# Side-chain swaps in a minibinder against a bacterial methyltransferase domain protein

The target is a bacterial protein containing a methylated-DNA-[protein]-cysteine S-methyltransferase DNA binding domain, and the sequence used here may be one domain of it. The site combines helical surface with neighboring loops and strands, and the binder is an 89-residue minibinder.

Target sequence: MPSDFYRQVYKLVSSIPSGKVATYGQIAAILGKPRGARLVGWALNKCPTDVPWQRVINRRGMISIENLRASKDLQAELLQAEGIEIIFKQGNYWVNLEESLWQPK

Starting binder: DAEFDDARERVLRRLIKAVYRYGRQNLTPAEKKRAAIEILEQYRAFYNSLRNPEHRRYVRGDFLAYFHYIKRIIGVDMTDEEAEAILDQ

Predicted starting complex, target first:
């Protein structure tokens, strides 16, 4: 059974619009755990199938290599299909956060 | 692994475009299931074309994440077990 924090992560991530991304730290901070980026990552590795986990990346704008849900290659393709520009550089995938970062009200 | 990387990218891009094409249509439940099966069969064809065990494991490891994306976009009512049965044919 997921913890209350995990449930909050899933609900918040599910509200990220298609074509936008959030960072693990941003999610953690909104939920009152500003140092909890790793906890968010763990929650998403166990998330239900209907949670858009692909929309969460690290604070540098990079697709995380510690994501256990899917390869970084698949996550990059899913984000590109949502209209997000992905740059492949030095073996990693990058999102321009200035253009694509979710800014909740 | 450049040849594998290129082939994987080409196939995944094509299949994800198909997911969005079907997702934009007003499909009946039966049509959604047929569309999902068609896409999964193409995934299977790519998977079965691979000889390298590492490449097969890489592609197999992404399967359920890709299938869950199909379910979310197309809205098909299929279980993980049904999808895996298609892949394993």
């Amino acid at each position: 059974m997921p913890s209350d924090f995990y449930r909050q992560v899933y609900k918040l991530v599910s509200s990220i619009p298609s074509g936008k991304v959030a960072t693990y730290g941003q999610i953690a901070a909104i939920l009152g755990k500003p140092r909890g980026a790793r906890l968010v990552g763990w929650a998403l590795n166990k998330c239900p199938t209907d949670v858009p986990w692909q929309r969460v990346i690290n604070r540098r704008g990079m697709i995380s290599i510690e994501n256990l849900r899917a390869s970084k290659d698949l996550q990059a393709e899913l984000l590109q299909a949502e209209g997000i520009e992905i740059i492949f550089k030095q073996g990693n995938y990058w999102v321009n956060l200035e253009e694509s970062l979710w800014q909740p009200k | 692994d450049a040849e594998f990387d290129d082939a994987r990218e080409r196939v995944l891009r094509r299949l994800i475009k198909a997911v969005y094409r079907y997702g934009r249509q007003n499909l009946t439940p039966a049509e959604k299931k047929r569309a999902a099966i068609e896409i999964l069969e193409q995934y299977r064809a790519f998977y079965n074309s691979l000889r390298n065990p590492e490449h097969r494991r890489y592609v197999r490891g992404d399967f359920l994440a890709y299938f869950h994306y199909i379910k979310r976009i197309i809205g098909v009512d299929m279980t993980d077990e049904e999808a895996e049965a298609i892949l394993d044919q």

Binder helix 1 lies along the target helix bearing D73, L74, E77, L78 and A81. Binder helix 3 meets the same helix and reaches the target loops around T49 and S71.

Nothing here is measured in an experiment: structures and binding effects alike are computed predictions. Each trial makes one or more swaps in the best binder so far, called the reference.

## Trial 1: E9R

Is there any binding benefit from E9R? Yes, a predicted benefit. On binder helix 1, E9 sits near the similarly negative target E77, whereas R9 hydrogen-bonds to target Y93. Relief of repulsion probably helps, and the new bond may contribute. E9R enters the reference.

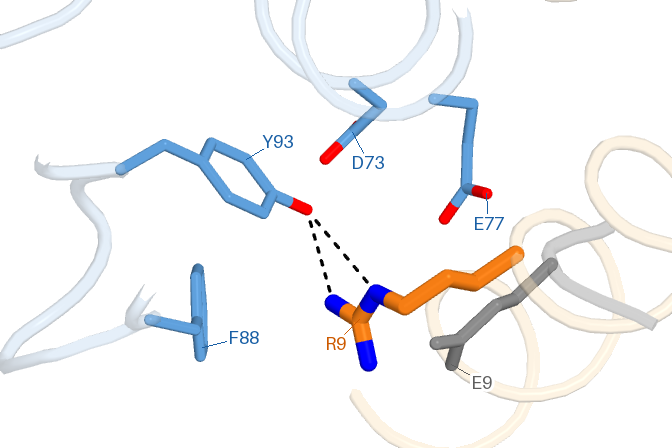
E9R, with the old side chain in gray, the new one in orange, and target D73, E77, F88 and Y93 in blue. Throughout, dashed lines are the polar contacts of just the one model drawn; the discussion ignores those that don't recur across predictions.

## Trial 2: I16F+R72H

Is binding worse or better with I16F+R72H? Far worse, by prediction. In the reference, I16 on helix 1 rests against target E77 and L78, while R72 on helix 3 hydrogen-bonds to target Q54 and the backbone of T49 and V51. The variant cannot be placed reliably on the target. Phenylalanine may be too bulky or histidine too short, but the trial cannot separate the swaps. Neither is kept.

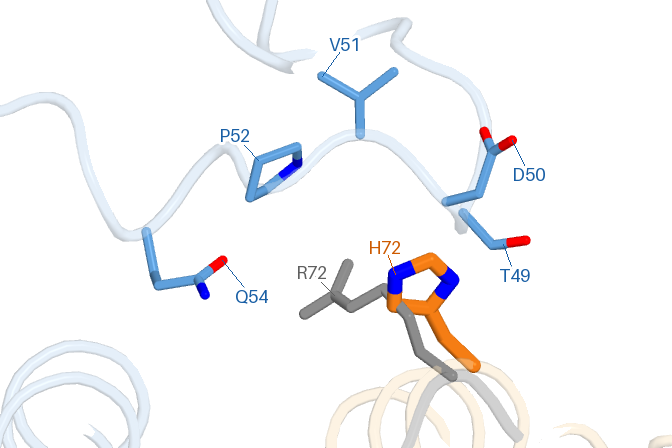
R72H beside target T49, D50, V51, P52 and Q54.

## Trial 3: D62S

Does D62S give a better, worse or equivalent binder? A far worse predicted binder. D62, on helix 3, hydrogen-bonds to the backbone and side chain of target S71 and lies against L74. With serine, no dependable binding arrangement emerges, perhaps because a short hydroxyl side chain cannot reproduce the carboxylate's bonding. D62 stays.

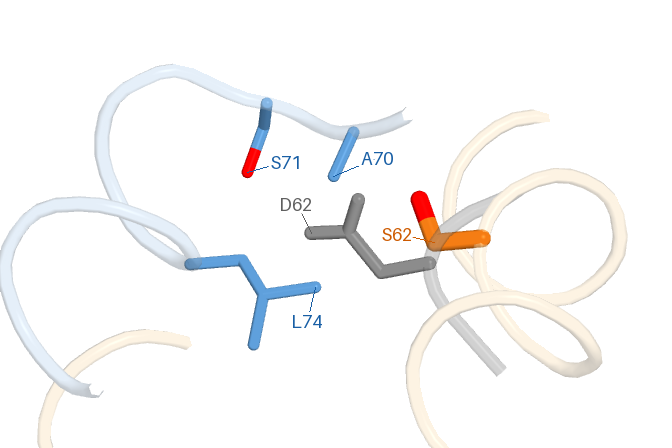
D62S beside target A70, S71 and L74.

## Trial 4: H68R

Would H68R make a stronger or weaker binder? Weaker, as modelled. H68 on helix 3 touches target T49. Arginine keeps that contact but brings a positive charge near target R69. Repulsion plausibly outweighs a new contact between binder A65 and target A70, and the reference is unchanged.

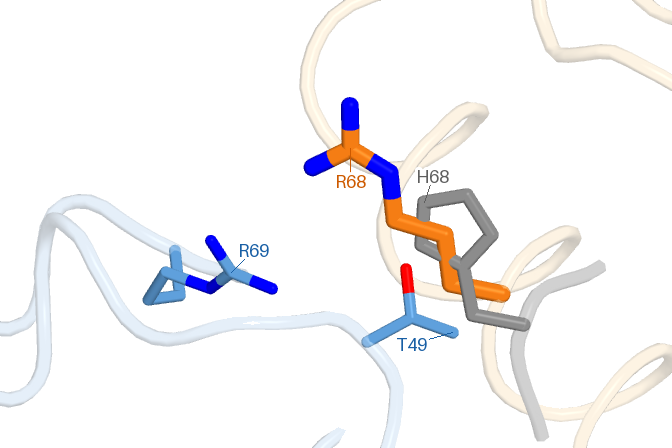
H68R with target T49 and R69.

## Trial 5: I16Y+Y58N

Does I16Y+Y58N bring any benefit? None; it is a large predicted liability. Binder I16 normally meets target E77 and L78, and Y58 on helix 3 touches target S71 and hydrogen-bonds to D73. The variant yields no trustworthy complex. An aromatic ring at position 16 again accompanies a large loss, which suggests crowding, though the partner swap could be responsible. Both are dropped.

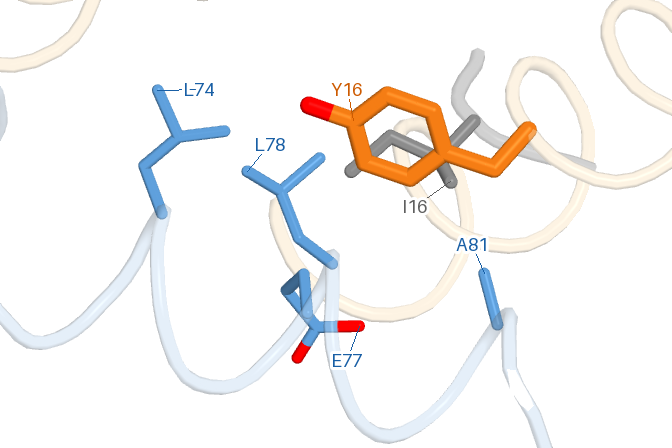
I16Y among target L74, E77, L78 and A81.

## Trial 6: D5R

Does binding get worse or better with D5R? It is predicted to get better. D5 on helix 1 puts a negative charge near target D73. Arginine removes that mismatch and leans on target F88, although binder R9 loses its hydrogen bond to target Y93. As in trial 1, taking an acid away from this acidic surface seems to pay. D5R is carried forward.

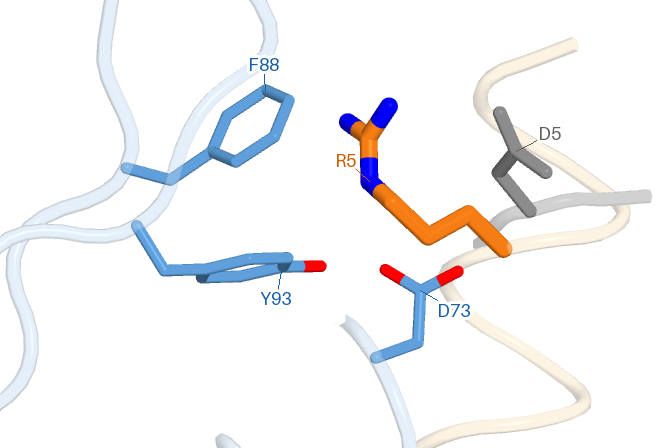
D5R with target D73, F88 and Y93.

## Trial 7: D62T

How does D62T rate: better, worse or equivalent? Far worse in the computation. Threonine still touches target S71 but gives up aspartate's hydrogen bonds there and its contact with L74. The binder shifts, gaining some packing along helix 1 while its R8 and R13 lose hydrogen bonds to target S71 and Q80, respectively. Aspartate appears to help position the whole binder, and it is retained.

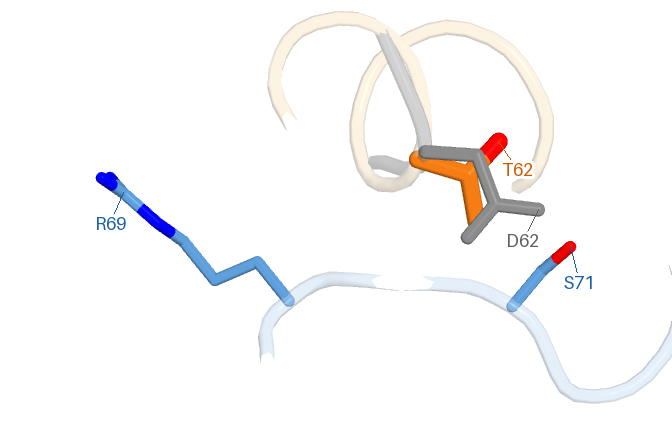
D62T near target R69 and S71, with the old binder laid onto the new pose.

## Trial 8: D62N

With D62N, is the result stronger or weaker? Weaker, in the prediction. Asparagine keeps a hydrogen bond to the side chain of target S71 but loses the backbone bond and the packing on S71 and L74. Binder R8 and R13 again lose hydrogen bonds. Since asparagine nearly matches aspartate in shape, the carboxylate itself probably matters. The reference stands.

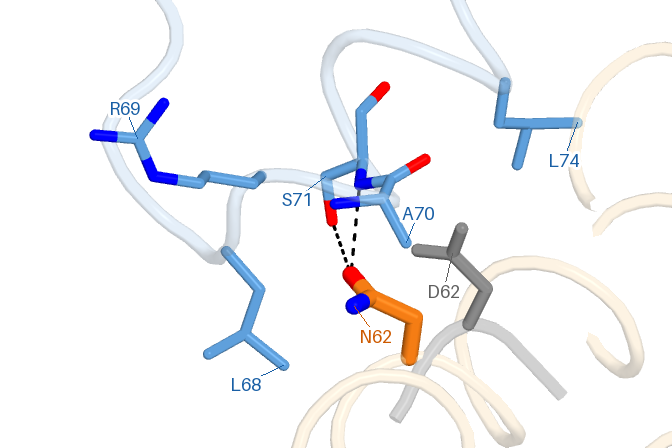
D62N beside target R69, A70, S71 and L74.

## Trial 9: R72F

Is anything gained from R72F? No benefit and no harm are predicted. Phenylalanine preserves arginine's packing against target D50 and P52. It forfeits a hydrogen bond to target Q54 but removes a positive charge near target R55, and binder Y69 gains a hydrogen bond to target E82. These effects may cancel. R72 stays.

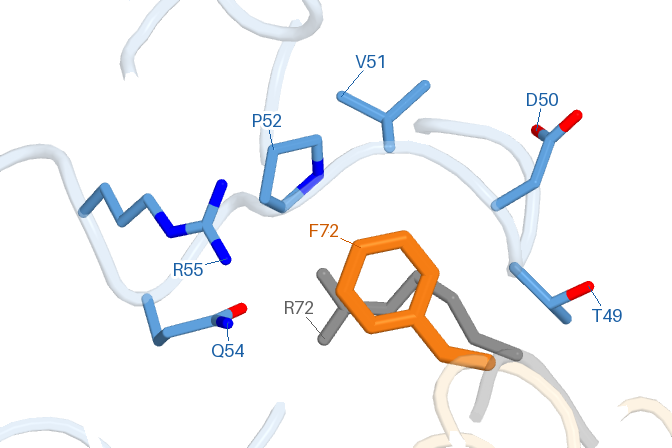
R72F with target D50, P52, Q54 and R55.

## Trial 10: L12R

Is binding worse or better with L12R? Worse, as computed. L12 on helix 1 sits against target L74 and E77, and arginine keeps those contacts while adding a salt bridge to E77. However, binder R9 loses the salt bridge it makes to E77 in the reference, binder R5 leaves target F88, and binder R8 loses its hydrogen bond to target S71. Another arginine may simply compete with its neighbors. L12 is retained.

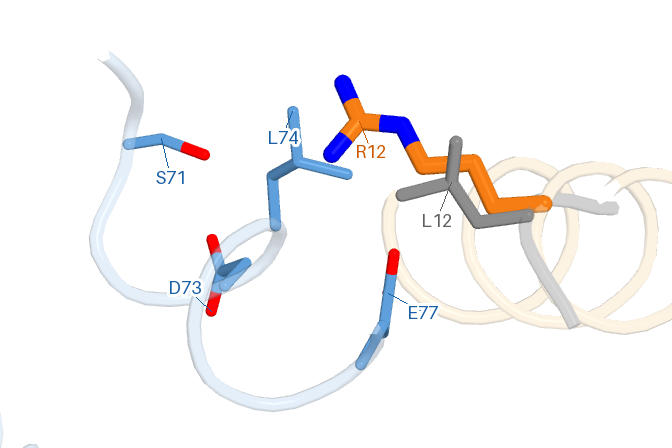
L12R among target S71, D73, L74 and E77.

## Trial 11: R5I

Is the R5I binder better, worse or equivalent? Equivalent, by prediction. Arginine's contact with target F88 disappears, and isoleucine only grazes target D73. This suggests that the gain in trial 6 comes mainly from removing aspartate. The reference keeps R5.

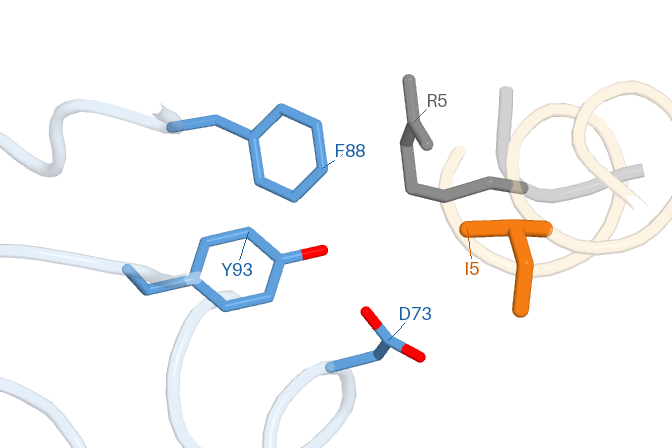
R5I with target D73, F88 and Y93.

## Trial 12: Y58H

Would you call the Y58H binder stronger or weaker? Stronger, as modelled. Tyrosine lies against target S71 and D73 and hydrogen-bonds to D73, while histidine holds no consistent contact. Elsewhere, binder R9, R13 and A65 gain packing on target Y93, E77 and R69, respectively, and R13 loses its bond to target Q80. The local contacts do not explain the gain, though a smaller ring may let other residues settle. Y58H joins the reference.

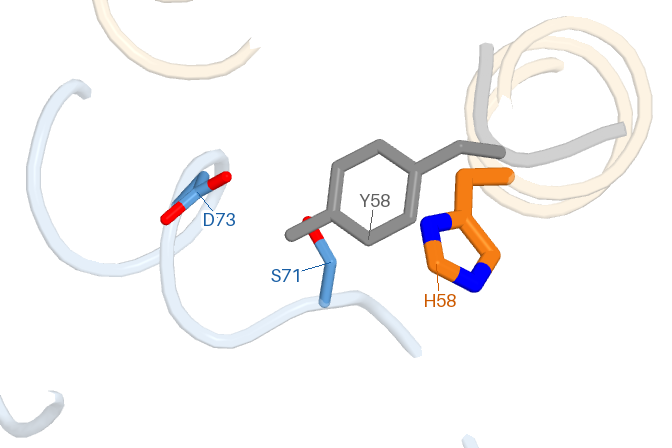
Y58H beside target S71 and D73.

## Trial 13: D62M

Does D62M offer any benefit? None; the predicted cost is large. Methionine has no polar group suited to replacing aspartate's hydrogen bonds with target S71, and no convincing complex is found. Hydrophobic character is apparently no substitute, even next to target L74. The swap is discarded.

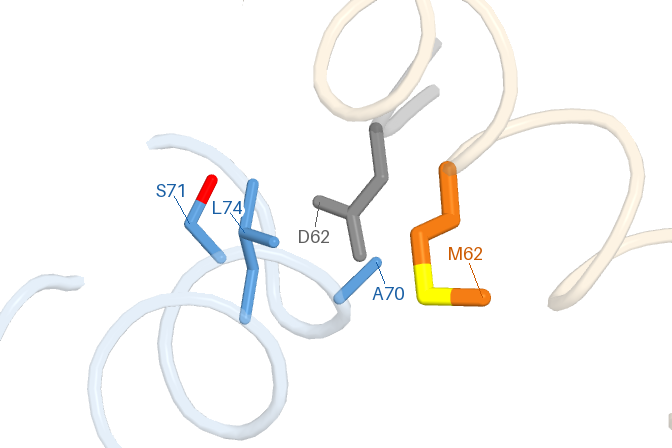
D62M with target A70, S71 and L74.

## Trial 14: A65P

Does A65P leave binding worse or better? Worse, by prediction. Binder A65 touches target R69, and proline adds a contact with target A70, so lost packing is not the explanation. Proline lacks a backbone amide hydrogen and may distort helix 3, close to binder D62. A65 stays.

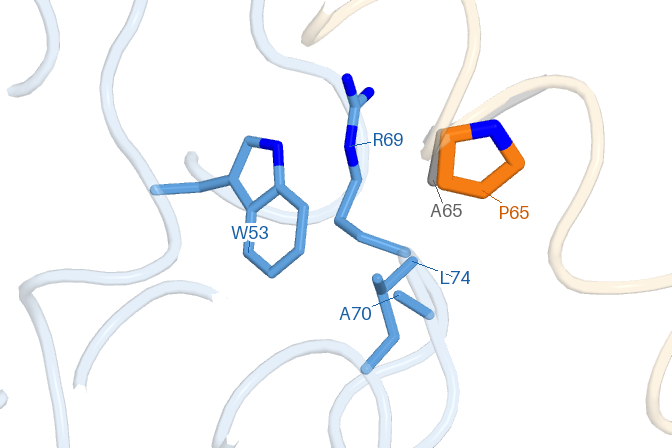
A65P among target W53, R69, A70 and L74.

## Trial 15: D62R

Does D62R make a better, worse or equivalent binder? A far worse one, as computed. Aspartate's hold on target S71 gives way to a model with no reliable placement. Arginine is much longer and donates hydrogen bonds where aspartate accepts them, which probably suits this loop poorly. The reference is unchanged.

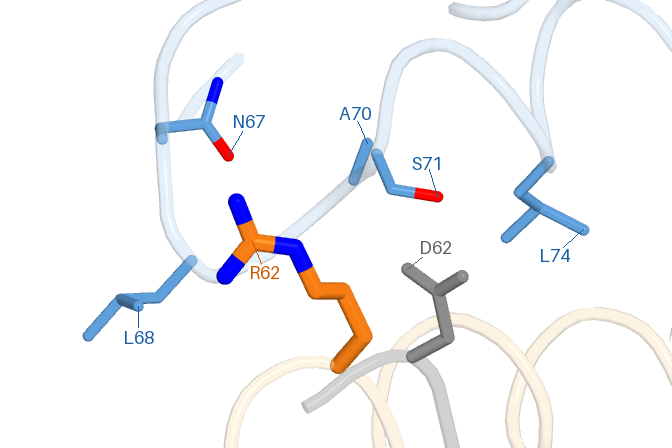
D62R near target N67, L68, A70, S71 and L74.

## Trial 16: R8Y

If R8Y is made, is the binder stronger or weaker? It is expected to be stronger. R8 on helix 1 hydrogen-bonds to target S71 and forms a salt bridge with D73. Tyrosine instead rests against D73, and binder H58 now touches target S71 and hydrogen-bonds to D73. Ring packing and the newly engaged histidine may together outweigh the lost charge pair. R8Y is carried forward.

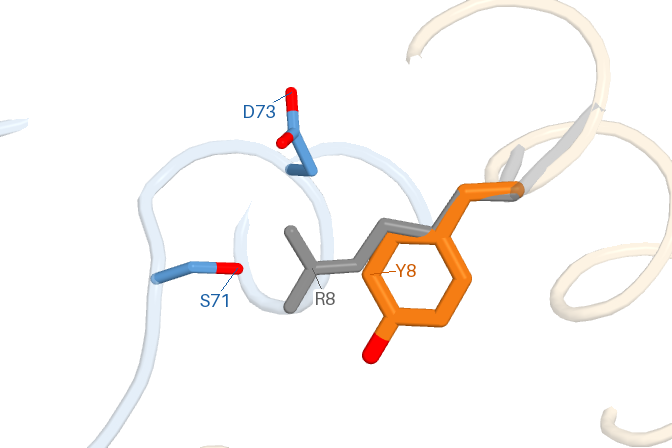
R8Y beside target S71 and D73.

## Trial 17: Y66F+Y69F

Is there any benefit from Y66F+Y69F? Yes, a predicted one. On binder helix 3, position 66 meets target L74 and position 69 meets target L78, both before and after. The contacts therefore do not explain the gain, but rings without hydroxyls may suit these nonpolar leucines better. Neither swap can be credited alone, and both enter the reference.

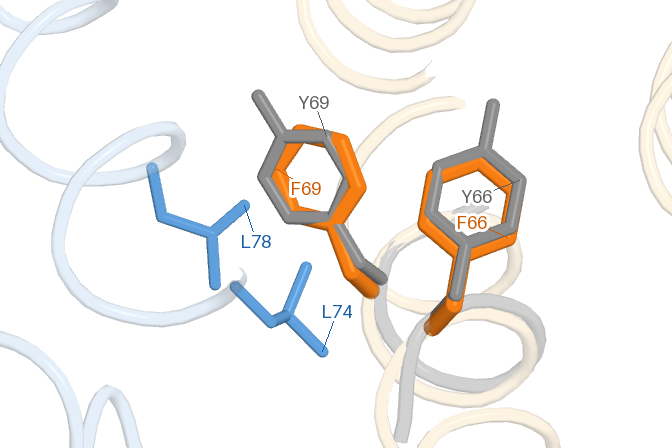
Y66F+Y69F with target L74 and L78.

## Trial 18: D62Q

Is binding worse or better with D62Q? Far worse, in the prediction. Glutamine touches target A70 and S71 and keeps the bond to the S71 backbone, but loses the side-chain bond and the L74 contact. Binder H58 and A65 also lose packing, although binder H68 and R72 gain contacts. Like the other replacements here, glutamine seems unable to reproduce aspartate's full grip on S71. D62 stays.

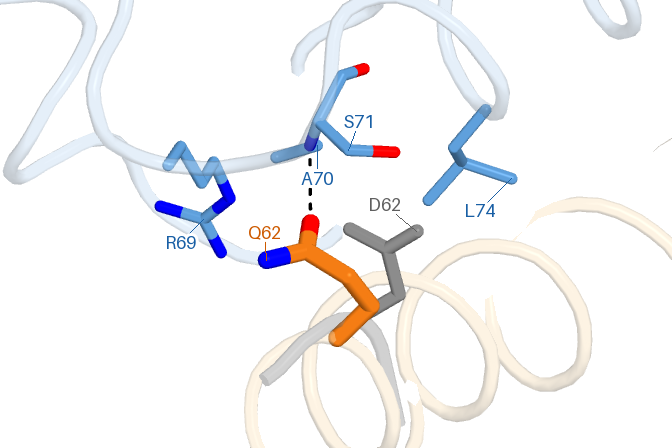
D62Q beside target R69, A70, S71 and L74.

## The best design

The best of the series is the reference from trial 17, carrying D5R+R8Y+E9R+Y58H+Y66F+Y69F. It is predicted to bind far better than the start, and its interface is modelled with confidence.

Final binder: DAEFRDAYRRVLRRLIKAVYRYGRQNLTPAEKKRAAIEILEQYRAFYNSLRNPEHRRHVRGDFLAFFHFIKRIIGVDMTDEEAEAILDQ

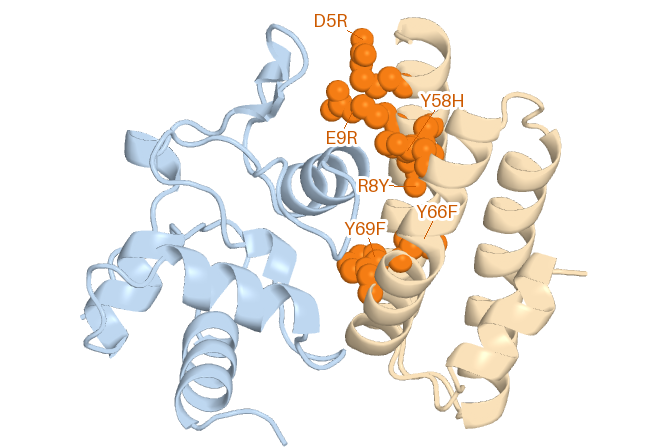
The final complex, with the target in pale blue, the binder in pale orange, and side chains that differ from the start as orange spheres.

## What this target wants from a binder

Above all, the predictions favor aspartate at binder position 62, hydrogen-bonded to the backbone and side chain of target S71. Asparagine is worse, and serine, threonine, methionine, arginine and glutamine are far worse.

Over target L74 and L78 they favor nonpolar side chains, supplied by binder L12, I16, F66 and F69. Near target D73, the preferred pairing is binder Y8 for packing and H58 for hydrogen bonding. Binder R9 and R13 form salt bridges with target E77. Other binder positions allow some choice: arginine or isoleucine serves at 5, and arginine or phenylalanine at 72.

The predictions disfavor acids at binder positions 5 and 9, arginine at 12 or 68, and proline at 65. Aromatic rings at 16 are suspect, although they appear only alongside other swaps. An added contact is best judged together with what it does to its neighbors.